# Side-chain preferences of a nanobody against a dynein light chain

## The target and its site

The target is a dynein light chain from Hexamitinae, possibly represented here by a single domain.

Target sequence: MQEFSNVISDMPEDRLDKVKKILIDTFKIQNKSSGEYAVILKDLMDNKMGPTWHAIVGKSFGSDIMHESYQYLNCTYGQWSIIVFKAGYL

The binder is a nanobody (VHH) of 122 residues.

Starting design: QVQLVESGGGSAQPGGSLRLSCAVSGSVSDIIILGWFRQAPGKQRELVARIYKSSGSTNYADSVKGRFTISRDNGWNTVYLQSNSLKPEDSAVYYCNVVFYDRELDDVFDYWGQGTQVTVSS

A model of the two together, with the target as the first chain:
């Protein structure tokens, strides 16, 4: 069973819950590369939360991201490290 | 609902060419990734080529780079695999794959075609 851990976010609780559901929906598709998961995740985020999101998916990476307020989630889901965020207007 | 039908498989001589087609029926506006995979007897299914709808970016397996080209029509109703300089090692069942978002079900799906056989003489 995959679980969320190391959750760092400025999202309100209801938005965070919705985004966690989107992560679950993304990773229920099996046997994809990190790049494929990033594309699927970005597509779901754009469709369900409104454009324009960015997604990073990997096993191990560093990051330093300037993001819009309340539009950032950094977490681990199963063995994947994940960041979703908005940066920039429009 | 989305359905995938492959065609264009068959026999070829070494150095020959085949063009595979995959007809995609249903809602094509919500396609995320289209791809071709193959499976030879006794081997695992492997990526051959994929195309991302949003960016148009393509990826190829190292074993087919420079020989195979993935493309699509303007409406994303058909995806193609132009397979040139065929080798006996390319013999496999080739599968079309689509990942898409269904707006009515509000969910993402990973669908596969039934496959088409490609056989390259040794």
């Amino acid at each position: 069973m995959q679980e969320f851990s190391n959750v760092i976010s400025d999202m309100p609780e209801d938005r965070l819950d919705k985004v966690k559901k989107i992560l679950i929906d993304t990773f229920k598709i099996q046997n994809k590369s990190s790049g494929e998961y990033a594309v699927i995740l970005k597509d779901l985020m754009d469709n369900k939360m409104g454009p324009t999101w960015h997604a990073i998916v990997g096993k191990s990476f560093g990051s330093d991201i300037m993001h819009e307020s309340y539009q950032y989630l950094n977490c681990t889901y199963g063995q994947w490290s994940i960041i979703v965020f908005k940066a920039g207007y429009l | 609902q989305v359905q995938l039908v492959e065609s264009g498989g068959g026999s070829a001589q070494p150095g020959g060419s085949l063009r595979l087609s995959c007809a995609v029926s249903g809602s094509v506006s919500d396609i995320i990734i289209l791809g071709w995979f193959r499976q030879a007897p006794g081997k695992q299914r492997e990526l051959v080529a994929r195309i991302y709808k949003s960016s148009g970016s393509t990826n190829y397996a190292d074993s087919v780079k420079g020989r195979f080209t993935i493309s699509r029509d303007n409406g994303w109703n058909t995806v193609y695999l132009q397979s040139n300089s065929l080798k006996p090692e390319d013999s496999a069942v080739y599968y079309c794959n689509v990942v898409f978002y269904d707006r009515e079900l509000d969910d993402v799906f990973d669908y596969w075609g039934q496959g088409t056989q490609v056989t390259v003489s040794s």

Both chains are numbered sequentially, without an antibody numbering scheme. All structures and binding effects described here are computed, not measured in a laboratory.

The site is largely helical. On the target, Ile29, Val39, Ile40 and Leu44 form a hydrophobic patch, accompanied by acidic Asp25, Glu36 and Asp43, basic Lys28, Lys32 and Lys48, and polar Asn47. The nanobody meets this surface with all three of its binding loops, CDR1, CDR2 and CDR3. Each round alters the running best, initially the starting design, and is judged against it.

## The hydrophobic patch and its CDR3 border

Round 1 introduces Phe100Leu + Asp110Glu, and the result is an improvement in predicted binding. Binder position 100 has no stable contact with the target as either residue. Glu110, like the aspartate before it, rests against the target's Ile29 and forms a salt bridge with Lys32, while the binder's Asp107 now packs against the target's Asp25. The longer glutamate may reach the lysine more comfortably, but neither substitution is tested alone, so neither can claim the gain. Both are carried forward in the new running best.

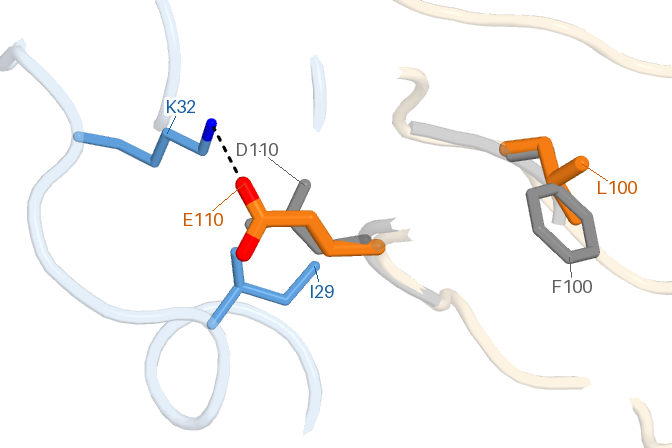
Phe100Leu + Asp110Glu with the target's Ile29 and Lys32, showing old side chains in gray, new ones in orange and target residues in blue. In every panel, a dashed line is a polar contact in that particular model; the description keeps to bonds found in a majority of the models.

Round 2 concerns Ile32Leu, which greatly harms predicted binding. The binder's Ile32, in CDR1, lies against the target's Val39, Ile40 and Asp43, whereas the leucine variant cannot be placed on the target with confidence. Since the two residues are isomers that branch at different carbons, the position probably demands a particular shape as well as hydrophobicity.

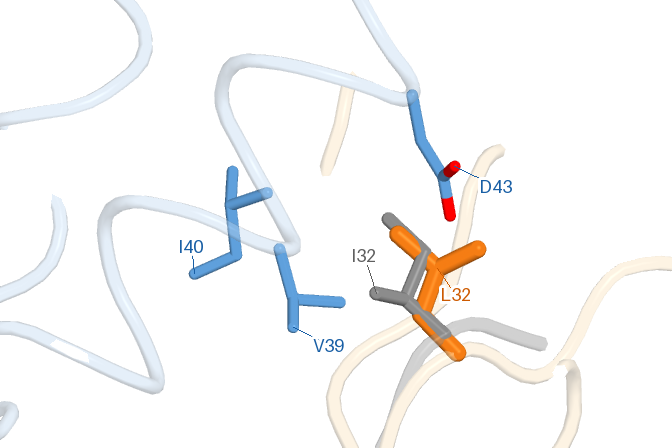
Ile32Leu beside the target's Val39, Ile40 and Asp43.

In round 3 the binder is altered by Phe109Leu, and its modelled grip loosens. Both side chains only graze the target's Ile29, so the contacts do not explain the decline. The ring may help to support CDR3 itself.

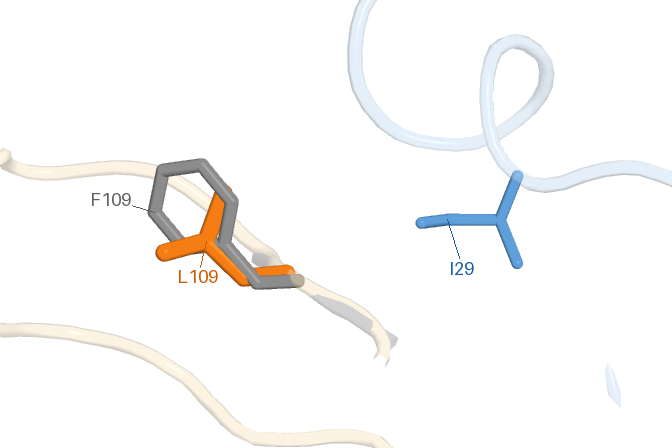
Phe109Leu near the target's Ile29.

Round 4 introduces Phe109Tyr, with essentially no shift in predicted binding. Tyrosine keeps the same marginal contact with the target's Ile29. Together with the leucine result, this suggests that an aromatic ring is useful here and an added hydroxyl is immaterial. The running best retains phenylalanine.

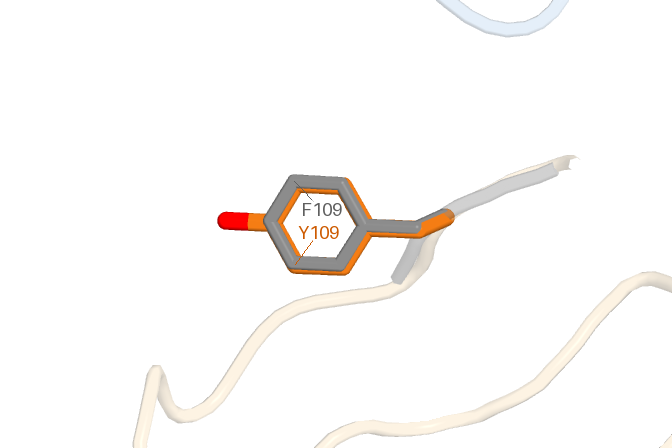
Phe109Tyr, with no target residue near enough to be drawn.

Round 5 turns to Val108Ile, which hurts predicted binding. Isoleucine covers the same target residues as valine: Ile29, Ile40 and Leu44. Elsewhere, the binder's Arg103 gains a hydrogen bond to the target's Asn47, and its Asp107 stops packing against Asp25. Valine plausibly fills the available space already, so that an extra carbon nudges the loop aside.

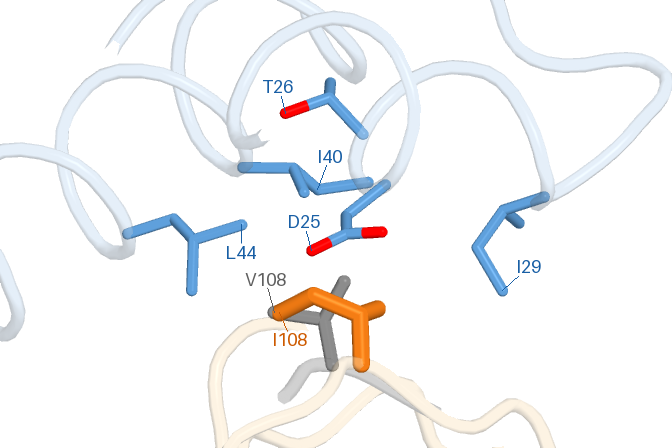
Val108Ile among the target's Asp25, Thr26, Ile29, Ile40 and Leu44.

## CDR3 at Leu44, Asn47 and Lys48 of the target

In round 6 the binder receives Tyr101Gln, and its predicted hold weakens sharply. Tyrosine packs against the target's Leu44 and Asn47; with glutamine, no reliable arrangement of the complex emerges. A flexible amide probably cannot replace the broad, flat surface of the ring.

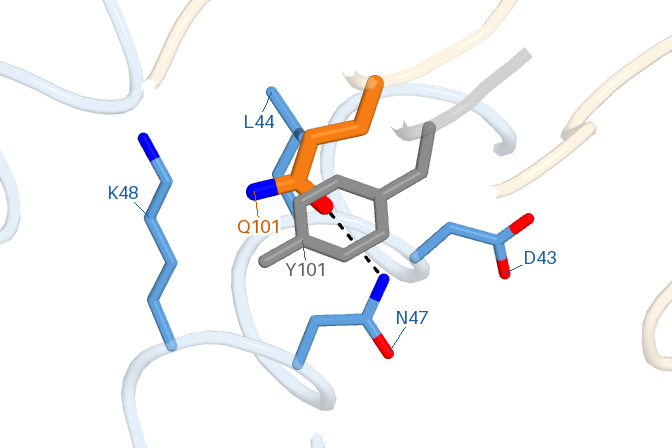
Tyr101Gln with the target's Asp43, Leu44, Asn47 and Lys48.

Round 7 introduces Arg103Ser + Phe109Leu and produces a large decline in predicted binding. Arg103 only brushes the target's Asn47 in the running best, serine makes no lasting contact, and position 109 still grazes Ile29. The wider loop suffers, as the binder's Tyr101 leaves the target's Asn47 and its Asp106 loses both packing and a backbone hydrogen bond with Lys48. Phe109Leu alone costs less, which suggests that Arg103Ser adds to the damage, at least in this combination.

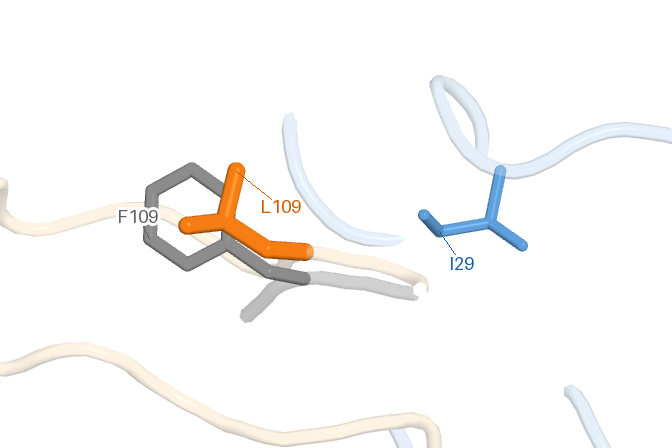
Phe109Leu, from the round 7 variant, near the target's Ile29.

Round 8 examines Asp106Ala + Glu110Leu, a pair that severely impairs predicted binding. Beforehand, the binder's Asp106 engages the target's Lys48 through a salt bridge, packing and a backbone hydrogen bond, and its Glu110 pairs with Lys32 while resting on Ile29. The variant has no dependable binding pose. Removing the acidic partners of both lysines is a likely cause, although the separate costs are unknown.

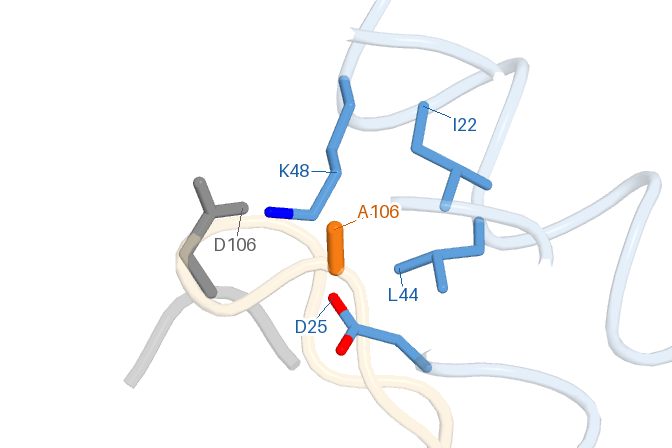
Asp106Ala, superimposed on the earlier design's pose, with the target's Ile22, Asp25, Leu44 and Lys48.

## The charged rim and the adjoining packing

In round 9 CDR2 is altered by Arg50Lys + Tyr52Asp, and the computed grip slackens. Lysine still lies against the target's Glu36 but lacks the salt bridge made by arginine. Aspartate keeps tyrosine's contact with Val39 and loses the one with Glu36, whose charge it shares. The binder's Ile33 gains packing on the target's Val39 and its Arg103 a hydrogen bond to Asn47, while its Asp107 stops packing against Asp25. Poorer pairing with Glu36 may explain the decline, and either substitution could contribute.

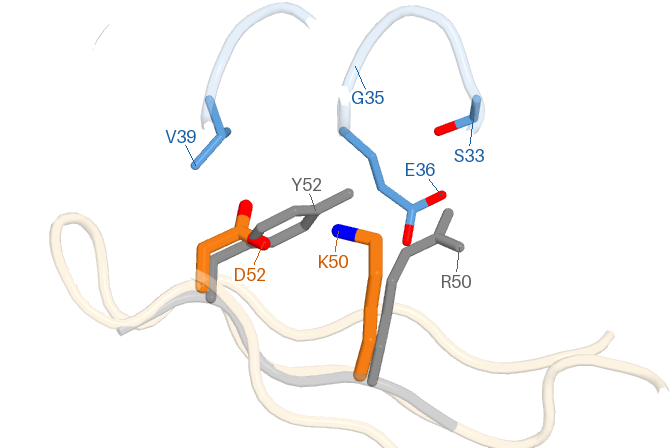
Arg50Lys + Tyr52Asp beside the target's Ser33, Gly35, Glu36 and Val39.

Round 10 introduces Asp106Arg + Asp107Leu, and predicted binding falls steeply. The original aspartates face different surroundings: Asp106 pairs with the target's Lys48, whereas Asp107 presses against the like-charged Asp25. The variant's position on the target is uncertain. Arginine would be expected to repel Lys48, but the leucine may share responsibility.

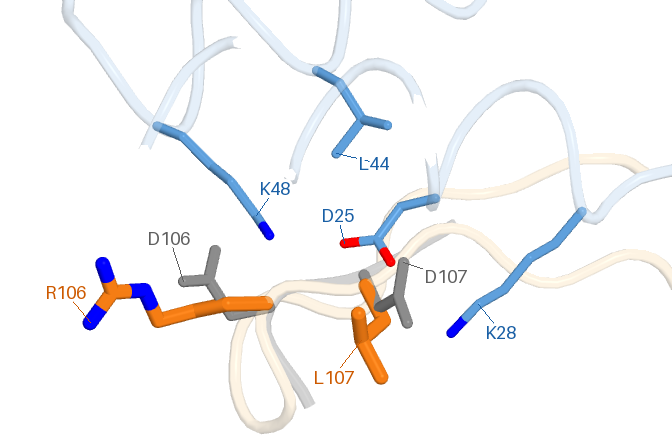
Asp106Arg + Asp107Leu with the target's Asp25, Lys28, Leu44 and Lys48.

Round 11 considers Ile33Val, which does substantial harm to predicted binding. The binder's Ile33 packs against the target's Glu36 and Ile40, and with valine the complex is no longer confidently modelled. Valine keeps the branching but is one carbon shorter, so the full reach of isoleucine appears necessary.

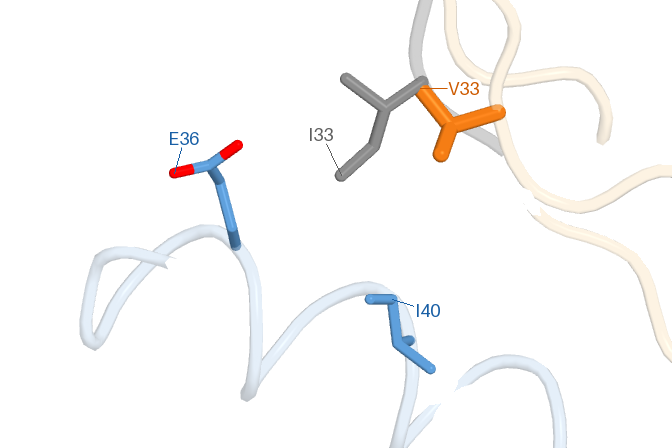
Ile33Val next to the target's Glu36 and Ile40.

In round 12 the binder is changed by Tyr101Gly, and its predicted grip becomes far looser. In place of the ring's packing on the target's Leu44 and Asn47, only a faint contact with Leu44 remains. The binder's Arg103 now packs on the target's Asn47 and forms a salt bridge with Asp43. However, its Tyr52 loses packing on Glu36, Asp106 its backbone hydrogen bond to Lys48, and Asp107 its packing on Asp25. Such scattered losses suggest that the ring helps to seat the whole nanobody.

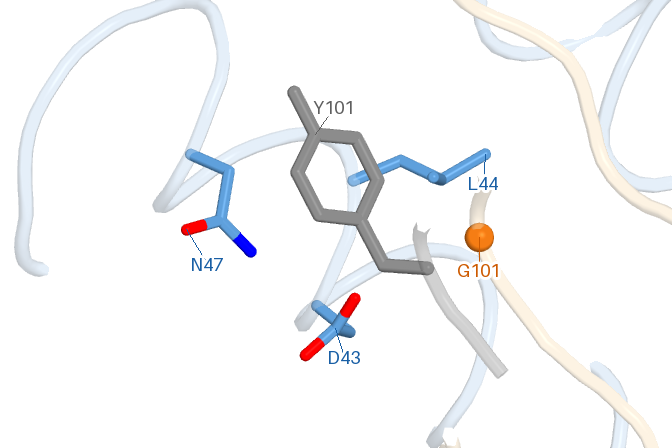
Tyr101Gly with the target's Asp43, Leu44 and Asn47.

## CDR3 beside Asp25 and Lys28 of the target

Round 13 introduces Arg103Glu + Asp107Arg and yields a decline in predicted binding. Arg107 replaces the like-charge encounter with the target's Asp25 by a salt bridge, but brings its own positive charge close to Lys28. Glu103 lacks even arginine's light touch on the target's Asn47. Position 107 may simply exchange one repulsion for another, though the effect cannot be separated from that at 103.

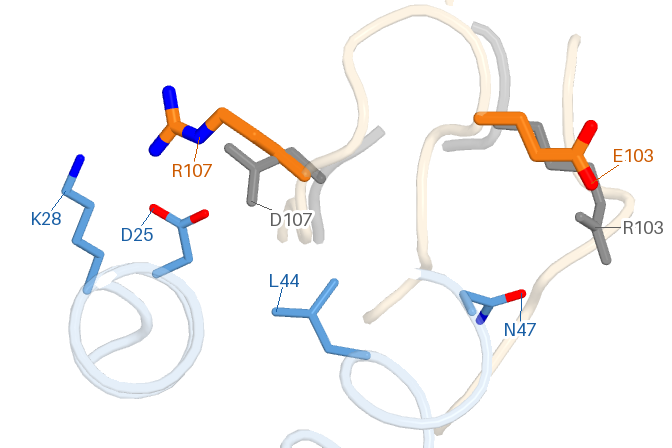
Arg103Glu + Asp107Arg with the target's Asp25, Lys28, Leu44 and Asn47.

Round 14 turns to Asp107Ser, which helps predicted binding. Where aspartate presses a negative charge against the target's Asp25, serine forms a hydrogen bond to it. A small, neutral donor seems well suited to a place flanked by the target's acidic Asp25 and basic Lys28, since it repels neither. This variant becomes the running best.

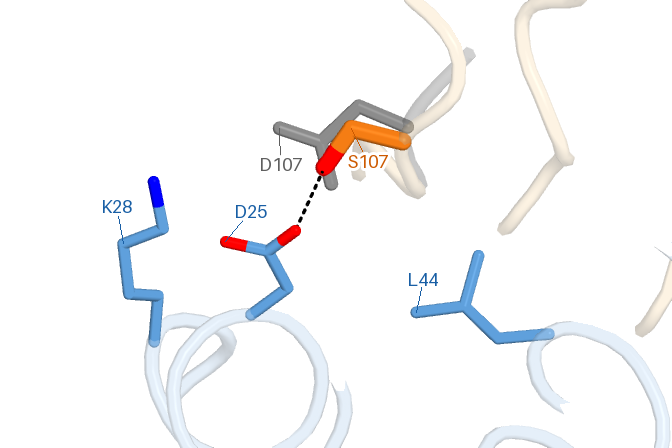
Asp107Ser with the target's Asp25, Lys28 and Leu44.

## CDR2 at Glu36 and Val39 of the target

In round 15 the binder is altered by Tyr52Trp, and its modelled hold is greatly weakened. Tyrosine lies against both Glu36 and Val39 of the target, but tryptophan keeps only Val39. Aromatic character seems insufficient, perhaps because the larger ring system cannot settle into the same space.

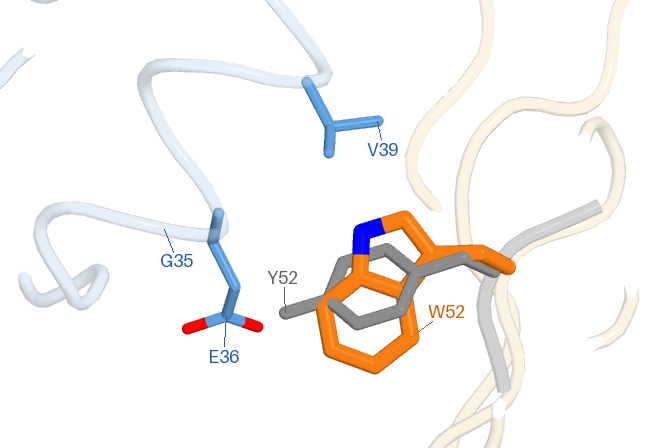
Tyr52Trp beside the target's Gly35, Glu36 and Val39.

Round 16 introduces Tyr52Gly, and the outcome is a large drop in predicted binding. Glycine scarcely reaches the target's Val39 and loses Glu36, and the binder's Arg50 loses its salt bridge to that glutamate. The binder's Ile33 gains packing on the target's Val39, its Tyr101 shifts from Asn47 to Lys48, and its Asp106 loses the backbone hydrogen bond to Lys48. Aspartate, tryptophan and glycine at 52 all forfeit the packing on Glu36, which suggests that tyrosine's fit there matters.

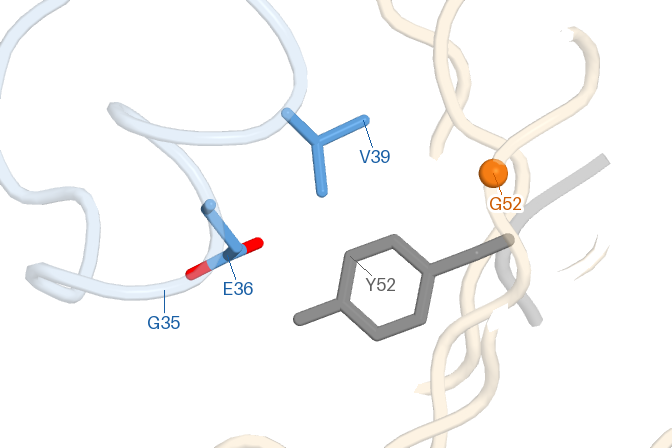
Tyr52Gly beside the target's Gly35, Glu36 and Val39.

## The target's Ile40 and Leu44

Round 17 concerns Val108Pro, which is strongly detrimental to predicted binding. Proline retains the target's Ile29 and Leu44 but exchanges Ile40 for Asp25. The binder's Ser107 loses its hydrogen bond to the target's Asp25, although its Arg103 gains one to Asn47. Proline's constrained backbone probably reshapes the loop. As with isoleucine, a departure from valine disturbs the neighbouring residue 107.

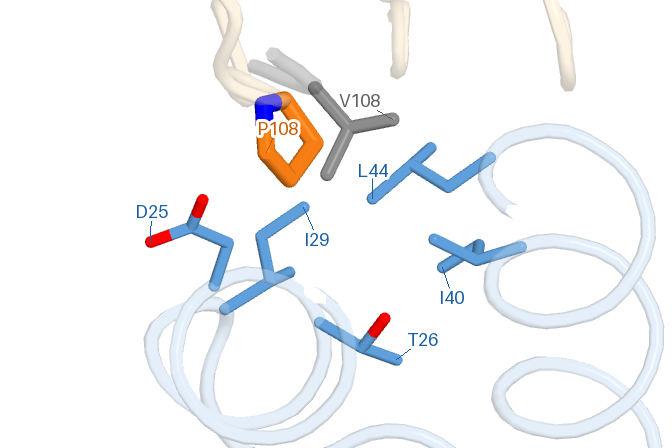
Val108Pro among the target's Asp25, Thr26, Ile29, Ile40 and Leu44.

In round 18 the binder is altered by Ile32Asn + Tyr101Asp, and its predicted grip is far weaker. The original residues cover the target's Val39, Ile40 and Asp43 from position 32, and Leu44 and Asn47 from position 101. No trustworthy pose is found for the variant. Polar replacements probably suit this largely hydrophobic surface poorly, and other substitutions show that each position is sensitive on its own.

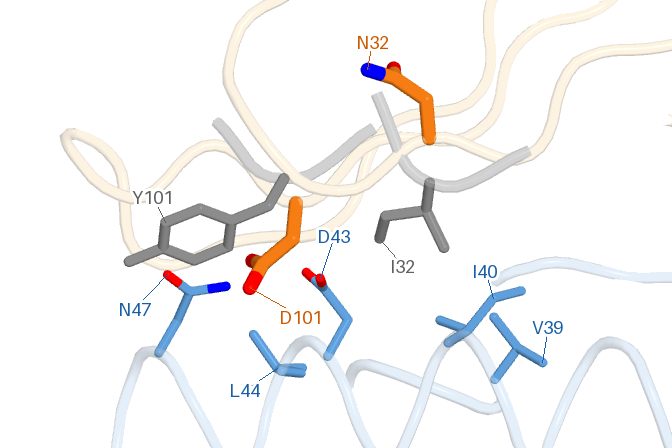
Ile32Asn + Tyr101Asp, superimposed on the earlier design's pose, with the target's Val39, Ile40, Asp43, Leu44 and Asn47.

Round 19 introduces Tyr101Ser and brings a steep decline in predicted binding. Tyrosine's packing on the target's Leu44 and Asn47 gives way to glancing contacts with these residues and Asp43, and the binder's Ser107 loses its hydrogen bond to Asp25. Serine keeps a hydroxyl but no ring, so the ring appears to be the important feature, consistent with the glutamine, glycine and aspartate variants.

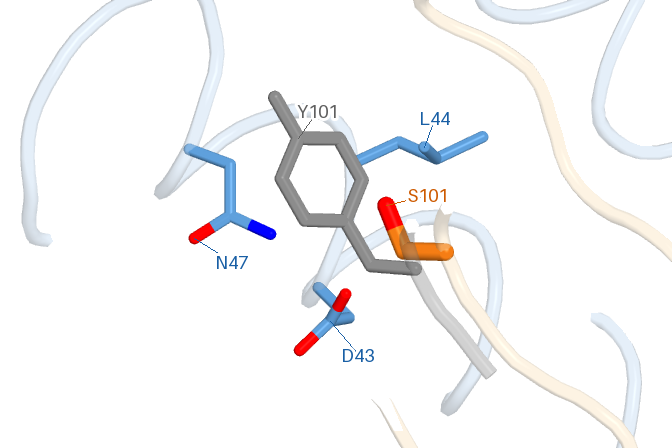
Tyr101Ser with the target's Asp43, Leu44 and Asn47.

## The interface as a whole

The best design overall is that of round 14, carrying Phe100Leu + Asp107Ser + Asp110Glu. It is predicted to bind far better than the starting design, and its interface is modelled with confidence.

Final design: QVQLVESGGGSAQPGGSLRLSCAVSGSVSDIIILGWFRQAPGKQRELVARIYKSSGSTNYADSVKGRFTISRDNGWNTVYLQSNSLKPEDSAVYYCNVVLYDRELDSVFEYWGQGTQVTVSS

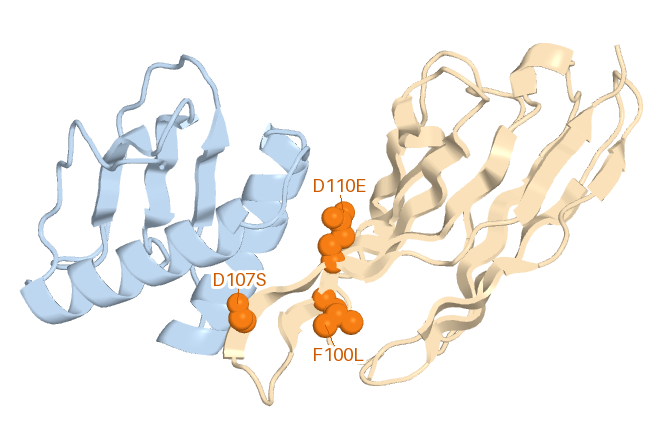
The whole final complex, with the target in pale blue, the binder in pale orange and the side chains that differ from the start as orange spheres.

The predictions favor closely fitted side chains over the target's hydrophobic patch: on the binder, isoleucine at 32 and 33, valine at 108, and tyrosine at 52 and 101. An aromatic residue is preferred at 109, despite its minimal contact. The binder's Val99, on the target's Ile40, and its Asn97, hydrogen-bonded to Lys32, also belong to the interface but are untested.

At the rim, the predictions favor complementary partners: the binder's Arg50 for the target's Glu36, Asp106 for Lys48 and Glu110 for Lys32. Support for these three comes only from paired substitutions, as does that for keeping Leu100 and Arg103. The clearest single gain is the small, neutral serine at binder position 107, facing the target's Asp25.

The predictions argue against removing the tyrosine rings, enlarging the one at 52, placing proline at 108, or setting a charge beside a like charge on the target. They also caution against seemingly conservative exchanges among valine, isoleucine and leucine at binder positions 32, 33 and 108, where this target appears sensitive to the presence or placement of a single carbon.